# Refining a nanobody against ribose 5-phosphate isomerase B

The target is ribose 5-phosphate isomerase B from Bacteria candidate phyla: MIYLGADHRGYNLKEEIKKFLTENGQSFEDMGNFKYDQNDDYTDFAKLVAEKVSQNPESDKGILICGSGVGVDIAANKFRGVRSALADDIETAKQSREHDDTNVLSLPSDEVDFALAQKIVSVWLSTPFSNGEKYKRRIDKME

The starting nanobody, numbered sequentially along its chain, is: EVQLVESGGGVVQPGGSLRLSCVASRIIDDYFVRAWYRQTPGNQRDWLATIFFSGLTNYADSVKGRFTVSRDNAKNTVYLQMNSLRPEDTALYYCRDVLDDYWGQGTLVTVSS

Co-folded model of the target and the binder:
Amino acid sequence: MIYLGADHRGYNLKEEIKKFLTENGQSFEDMGNFKYDQNDDYTDFAKLVAEKVSQNPESDKGILICGSGVGVDIAANKFRGVRSALADDIETAKQSREHDDTNVLSLPSDEVDFALAQKIVSVWLSTPFSNGEKYKRRIDKME
Amino acid sequence: EVQLVESGGGVVQPGGSLRLSCVASRIIDDYFVRAWYRQTPGNQRDWLATIFFSGLTNYADSVKGRFTVSRDNAKNTVYLQMNSLRPEDTALYYCRDVLDDYWGQGTLVTVSS
Repeated sequence: MIYLGADHRGYNLKEEIKKFLTENGQSFEDMGNFKYDQNDDYTDFAKLVAEKVSQNPESDKGILICGSGVGVDIAANKFRGVRSALADDIETAKQSREHDDTNVLSLPSDEVDFALAQKIVSVWLSTPFSNGEKYKRRIDKME
Repeated sequence: EVQLVESGGGVVQPGGSLRLSCVASRIIDDYFVRAWYRQTPGNQRDWLATIFFSGLTNYADSVKGRFTVSRDNAKNTVYLQMNSLRPEDTALYYCRDVLDDYWGQGTLVTVSS
């Protein structure tokens, strides 16, 4: 139910996040990359993740990583039902869940090391949507 | 800086129950990830369960349905409720602060007739 994707710039952080998830019993599927390839394109991996999340946007989640996070965030948000948040801090990740019911987290490997990523991911995964009527209304308008 | 103290271990008969406690020495402000592990002599520590700050829980297959992790944030405490205990559950049980990678001293659980 959690899908991971990264380009070459996000590969190492993705592998560290996989270890964190495994050690804490959180299931995931790695959509790639599976090896460092400096010529790969972040869009290929973002699409694989976003397609999966788009099929079950209320239950499935994605984590995407590239250098800046911007490219994977943009690419993921092209898919129906996907609500990606680009977060480089805990407060943004928490608010994205509480207010926007985000189902994809985009991480900038250039700005976020593994110690911070563990905190961001744990907060994002475990923070429930607030279910406030105004937030539901705003989300409905995005569709 | 954060110290974890496990308690509640003891001797129990097969089929019995115990509740372990993990108390942190100070309130960790907003976010925590706590995990329970156990270790038998000569083996590595085995992961049992993790609880995230919001109450999300995950369990190892070996204990799913028998063990339940819960929390009392006012007491800065995480619990492991162990039901339907078996002799193979005999171990030293540890609490871990996952994000800061800090371990308690452990509490011994012995399941024997």

All structures and outcomes here are computed predictions of the binding interface, not measurements.

## 1. L56M

The first variant, L56M in the nanobody's CDR2, improves the modelled interface. Leucine and methionine both rest against target S126, so no new contact explains the gain. The more flexible methionine may simply fit this helix end better. This variant becomes the reference, the design that later variants are built on and compared with.

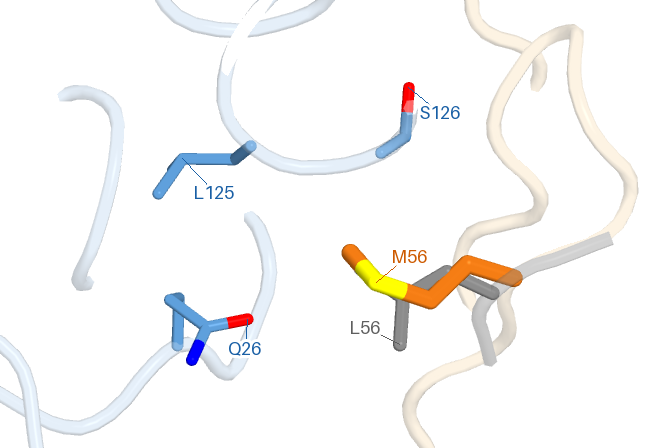
L56M near target Q26, L125 and S126, with the old side chain gray, the new one orange and the target's residues blue. Dashes in these pictures mark polar contacts in a single prediction; a bond that most other predictions lack is treated as absent in the text.

## 2. F52Y

With F52Y, also in CDR2, predicted affinity is essentially unchanged. Either ring lies against target S122 and S126, and the added hydroxyl finds no hydrogen-bond partner. The reference keeps F52.

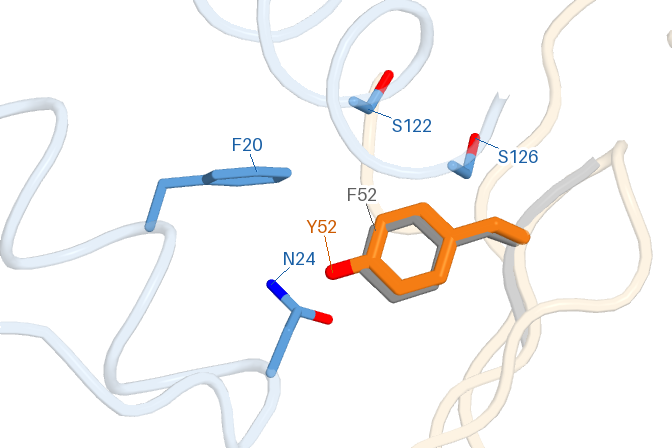
F52Y beside target F20, N24, S122 and S126.

## 3. V33P/F53I

Combining V33P in CDR1 with F53I in CDR2 makes predicted affinity fall sharply. P33 meets target F20 and N24, where valine only grazed N24 and S122. I53, however, gives up the phenylalanine's contact with target V123 and merely brushes S126.

Nanobody Y31 also loses its hydrogen bond to target E91 and its contact with K94. New links, from nanobody F32 to target K119 and from nanobody Y37 and R96 to target E23, do not compensate. Either the lost ring or a loop reshaped by proline could be responsible, and neither substitution is kept.

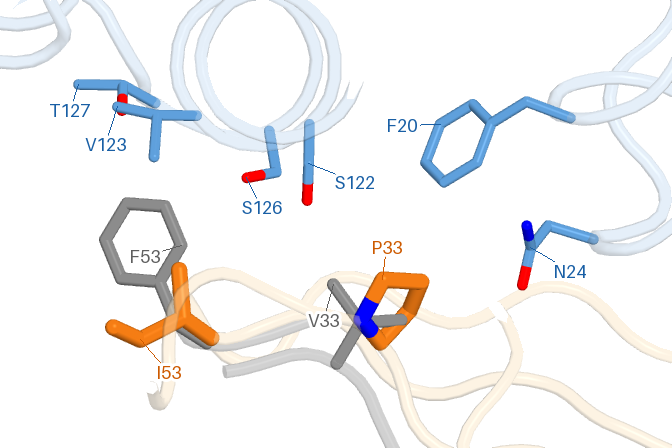
V33P/F53I with target F20, N24, S122, V123, S126 and T127.

## 4. F52Y/F53Y

Predicted affinity rises with the CDR2 pair F52Y/F53Y. Y52 keeps the contacts with target S122 and S126, while Y53 stays against target V123 and adds a hydrogen bond to T127. Nanobody L99 loses contact with target F20.

Because F52Y alone made little difference, F53Y is the likely source of the gain. Tyrosine suits a spot where a nonpolar side chain adjoins a polar one, offering a ring to the first and a hydroxyl to the second. Both substitutions enter the reference.

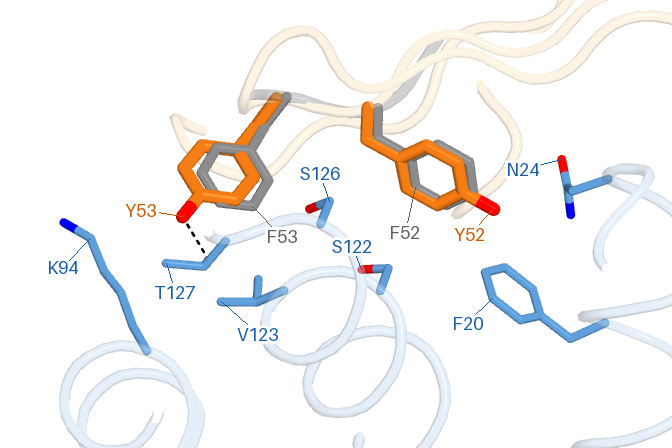
F52Y/F53Y among target F20, N24, K94, S122, V123, S126 and T127.

## 5. S54T

The predicted effect of S54T in CDR2 is negative. Like serine, threonine touches target S126 and hydrogen-bonds to its backbone, so the contacts leave the decline unexplained. Its extra methyl group may be awkward in this turn. S54 stays.

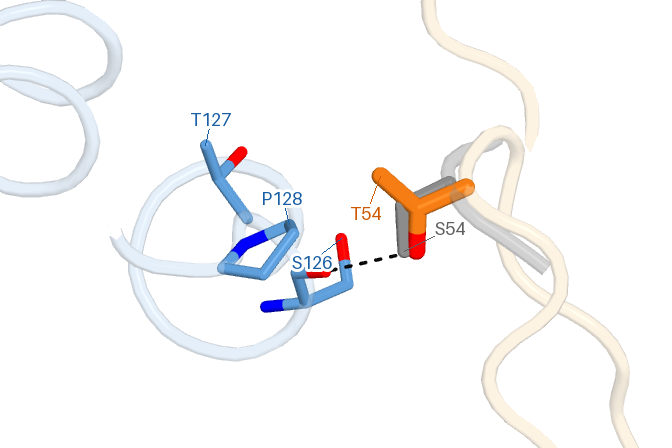
S54T next to target S126, T127 and P128.

## 6. Y31K/Y53R

Y31K in CDR1 together with Y53R in CDR2 gives much lower predicted affinity. The variant cannot be placed reliably on the target, so its contacts are unknown.

In the reference, Y31 lies against target I90, K94 and V123 and hydrogen-bonds to E91, while Y53 engages V123 and T127. Flexible, positively charged chains are plausibly poor replacements for rings on a partly nonpolar patch bordered by lysines, though the two effects cannot be separated. Both tyrosines remain.

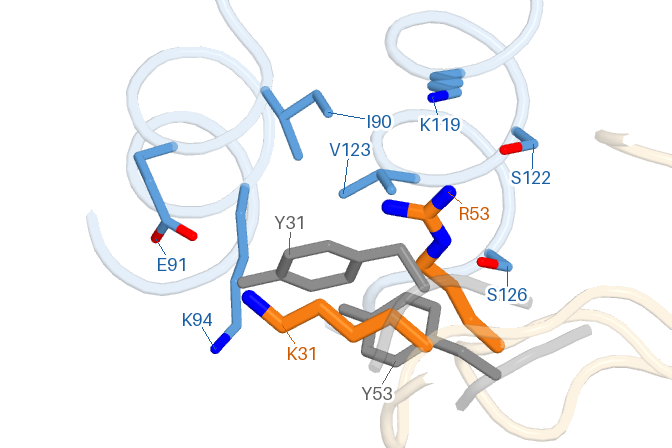
Y31K/Y53R laid onto the reference pose, with target I90, E91, K94, K119, S122, V123 and S126.

## 7. Y53R/N58E

When Y53R is paired with N58E, both in CDR2, the modelled interface deteriorates severely. Again no dependable binding arrangement emerges. Besides removing the ring that covers target V123, the variant puts a negative charge in place of N58, which touched target G25 and hydrogen-bonded to Q26 and the N24 backbone.

Y53R is common to this variant and the previous one, which casts suspicion on it, but it is not tested alone. The reference stands.

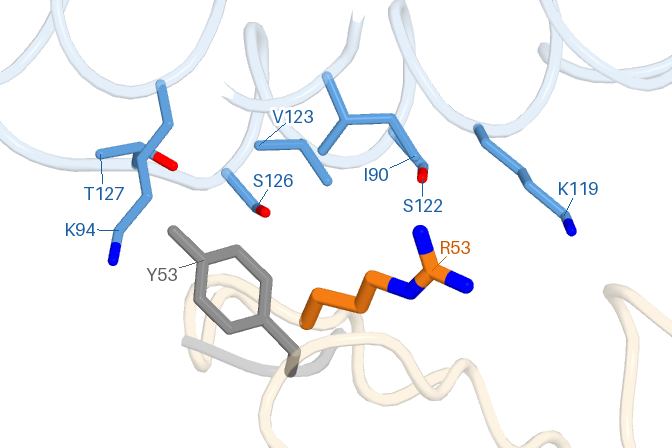
Y53R laid onto the reference pose, near target I90, K94, K119, S122, V123, S126 and T127.

## 8. S54E

S54E in CDR2 lowers predicted affinity. Glutamate touches target S126 and P128 but loses serine's hydrogen bond to the S126 backbone. Nanobody Y53 lets go of target V123 and T127, and Y31 loses its bond to target E91, although L99 regains target F20.

The longer side chain seems to disturb its neighbors. Taken with S54T, this suggests that the position prefers something as small as serine, which is retained.

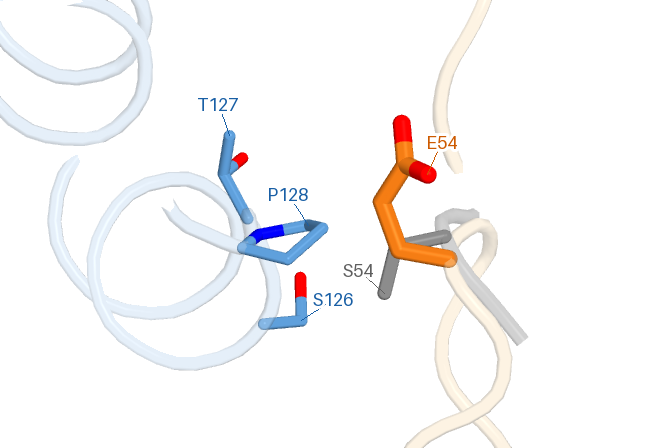
S54E alongside target S126, T127 and P128.

## 9. T50R/V98Y

For T50R in CDR2 plus V98Y in CDR3, the predicted effect is strongly negative. The model yields no trustworthy placement of the nanobody. In the reference, T50 touches and hydrogen-bonds to target N24, and V98 rests on target F20. Both replacements are much larger, so crowding against this helix is a reasonable guess, but either could be at fault. The pair is discarded.

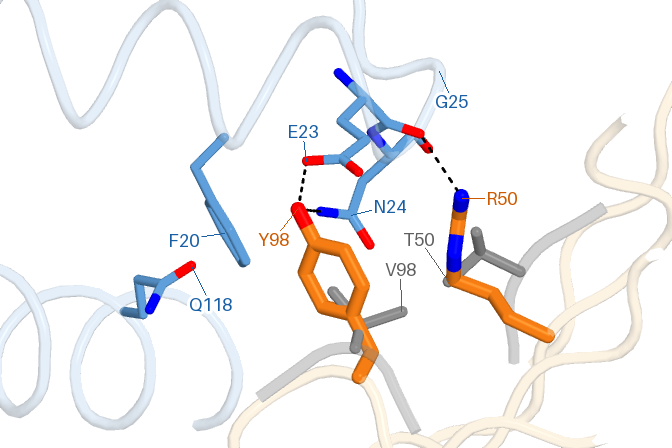
T50R/V98Y near target F20, E23, N24, G25 and Q118.

## 10. Y52Q

Predicted affinity drops steeply with Y52Q in CDR2. The tyrosine ring lay across target S122 and S126, whereas the glutamine variant has no well-defined pose. Although serines are polar, a hydrogen-bonding amide does not appear to replace a broad, flat surface here. Y52 is kept.

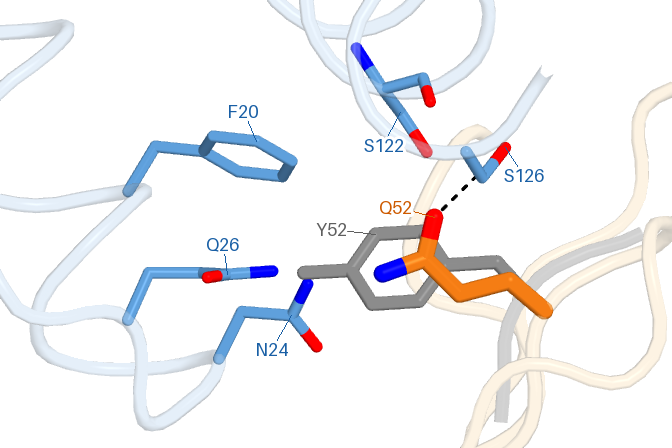
Y52Q with target F20, N24, Q26, S122 and S126.

## 11. Y52N

Y52N places a shorter amide at the same position, and predicted affinity is again far lower. How this variant would sit on the target is uncertain. Phenylalanine and tyrosine perform alike here while both amides fare badly, so the ring over target S122 and S126 is probably what matters. The reference is unchanged.

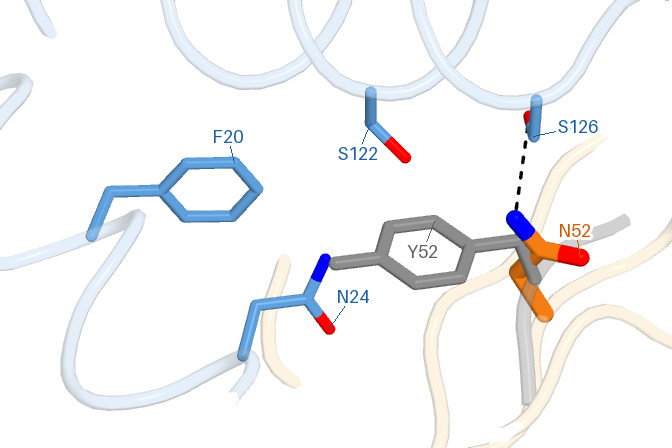
Y52N shown against target F20, N24, S122 and S126.

## 12. N58L/V98T

With N58L in CDR2 and V98T in CDR3, the modelled interface improves. L58 rests against target Q26, giving up asparagine's hydrogen bonds and its contact with G25. T98 trades valine's contact with target F20 for one with N24, to which it also hydrogen-bonds. Threonine is about the size of valine but can pair with an amide.

Elsewhere, nanobody Y37 and T50 gain hydrogen bonds to the backbone of target E23 and N24, respectively, and Y31 shifts from target K94 to K119. The richer bonding around this helix end may outweigh what N58 provided, though neither substitution can be credited alone. Both join the reference.

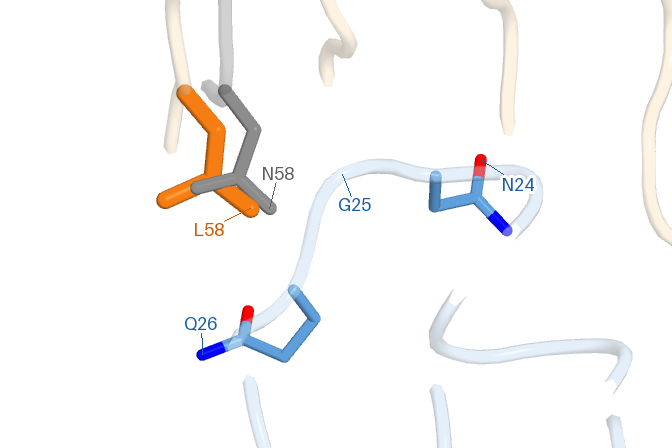
N58L beside target N24, G25 and Q26.

## 13. D29Q/Y31L

The CDR1 pair D29Q/Y31L has a negative predicted effect. In the reference, D29 forms a salt bridge with target K119, and Y31 touches target I90, K119 and V123 while hydrogen-bonding to E91. Neither replacement keeps a lasting contact, and a new one between nanobody M56 and target L125 does not make up for this.

Glutamine lacks the charge and leucine lacks the reach and hydroxyl, so both may contribute. D29 and Y31 stay.

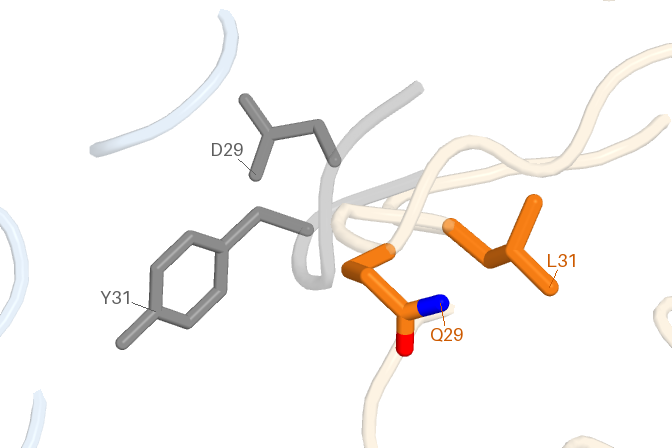
D29Q/Y31L with the reference nanobody laid onto the new pose and no target residue close enough to be drawn.

## 14. Y53F/T98I

Y53F in CDR2 with T98I in CDR3 causes a large fall in predicted affinity. F53 still covers target V123 but cannot hydrogen-bond to T127. I98 touches target F20 and N24 but cannot hydrogen-bond to the latter.

Nanobody Y31 also loses its links to target E91 and K119, and R96 no longer rests against target E23. Gains from nanobody Y52 to target N24 and from M56 to target L125 are not enough. The result is consistent with the hydroxyls at 53 and 98 being useful, though their shares are unknown. Both are retained.

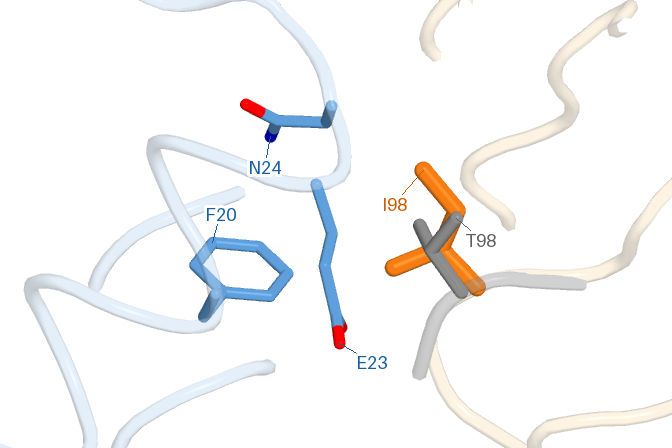
T98I near target F20, E23 and N24.

## 15. Y31N/Y52T

Under Y31N in CDR1 and Y52T in CDR2, the modelled interface deteriorates markedly. No credible pose is available to inspect. Small polar residues replace both the ring over target I90, K119 and V123 and the ring over S122 and S126. Given the earlier results at 52, losing that ring might suffice, but Y31N may add to the damage. Neither is carried forward.

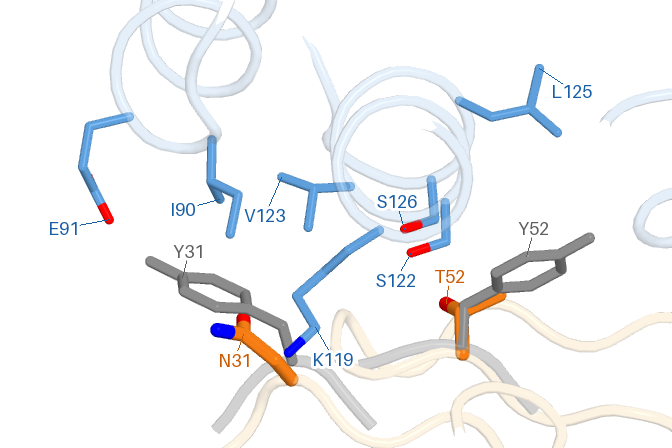
Y31N/Y52T laid onto the reference pose, with target I90, E91, K119, S122, V123, L125 and S126.

## 16. Y52V/Y53V

Predicted affinity is much lower for Y52V/Y53V in CDR2. V52 still touches target S126 but no longer S122, and V53 makes no persistent contact where tyrosine engaged V123 and T127. Nanobody D29 and Y31 both lose their hold on target K119. Nonpolar character alone seems insufficient, probably because valine cannot span the same surface. The reference keeps both tyrosines.

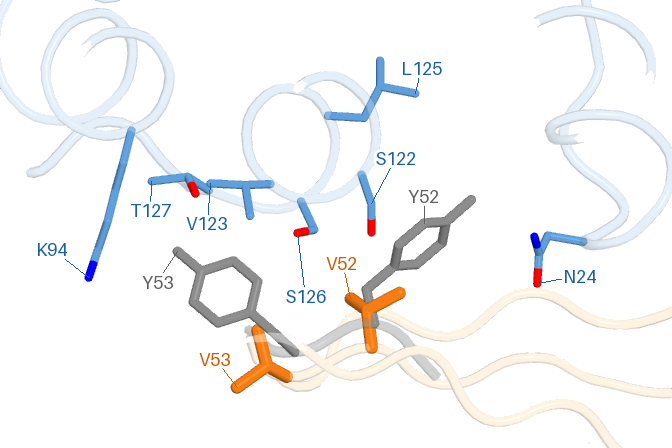
Y52V/Y53V among target N24, K94, S122, V123, L125, S126 and T127.

## What the predictions favor

The best design is the variant from step 12, carrying F52Y/F53Y/L56M/N58L/V98T. Its interface is modelled with confidence, and its predicted affinity is far higher than that of the starting nanobody.

Its sequence is: EVQLVESGGGVVQPGGSLRLSCVASRIIDDYFVRAWYRQTPGNQRDWLATIYYSGMTLYADSVKGRFTVSRDNAKNTVYLQMNSLRPEDTALYYCRDTLDDYWGQGTLVTVSS

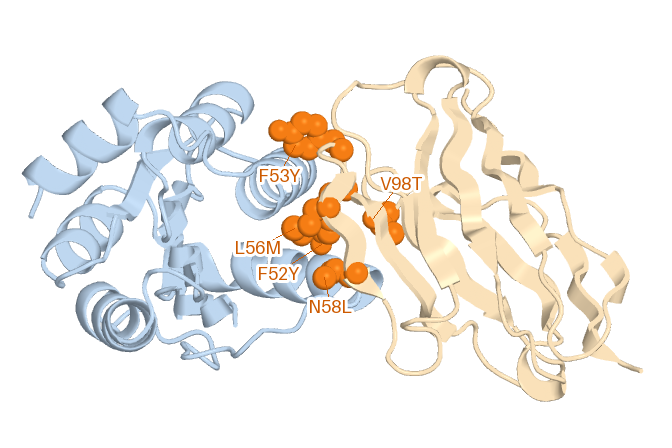
The whole final complex, with the target pale blue, the nanobody pale orange and the side chains that differ from the start as orange spheres.

The predictions favor aromatic rings along the target helix bearing K119, S122, V123 and S126. Nanobody position 52 takes phenylalanine or tyrosine, while 53 does best with tyrosine, which also reaches target T127. Near target S126, serine is preferred at nanobody position 54 and methionine over leucine at 56. In CDR1, the favored pairing is D29, opposite target K119, with Y31, which covers I90 and V123 and bonds to E91.

Around target E23 and N24, the best model uses polar partners: nanobody T50 and T98 for N24, Y37 for the E23 backbone and R96 for its charge. Nonpolar contacts complete the site, with nanobody W47 on target N24 and G25, L58 on Q26, and L99 on F20, Q118 and K119.

The clearest things to avoid are amides in place of the ring at nanobody position 52 and larger residues at 54. From combined substitutions, and so with less certainty, the predictions also disfavor replacing the rings at 31 and 53 with charged or smaller side chains, adding bulk at 50 and 98, and removing the hydroxyls at 53 and 98.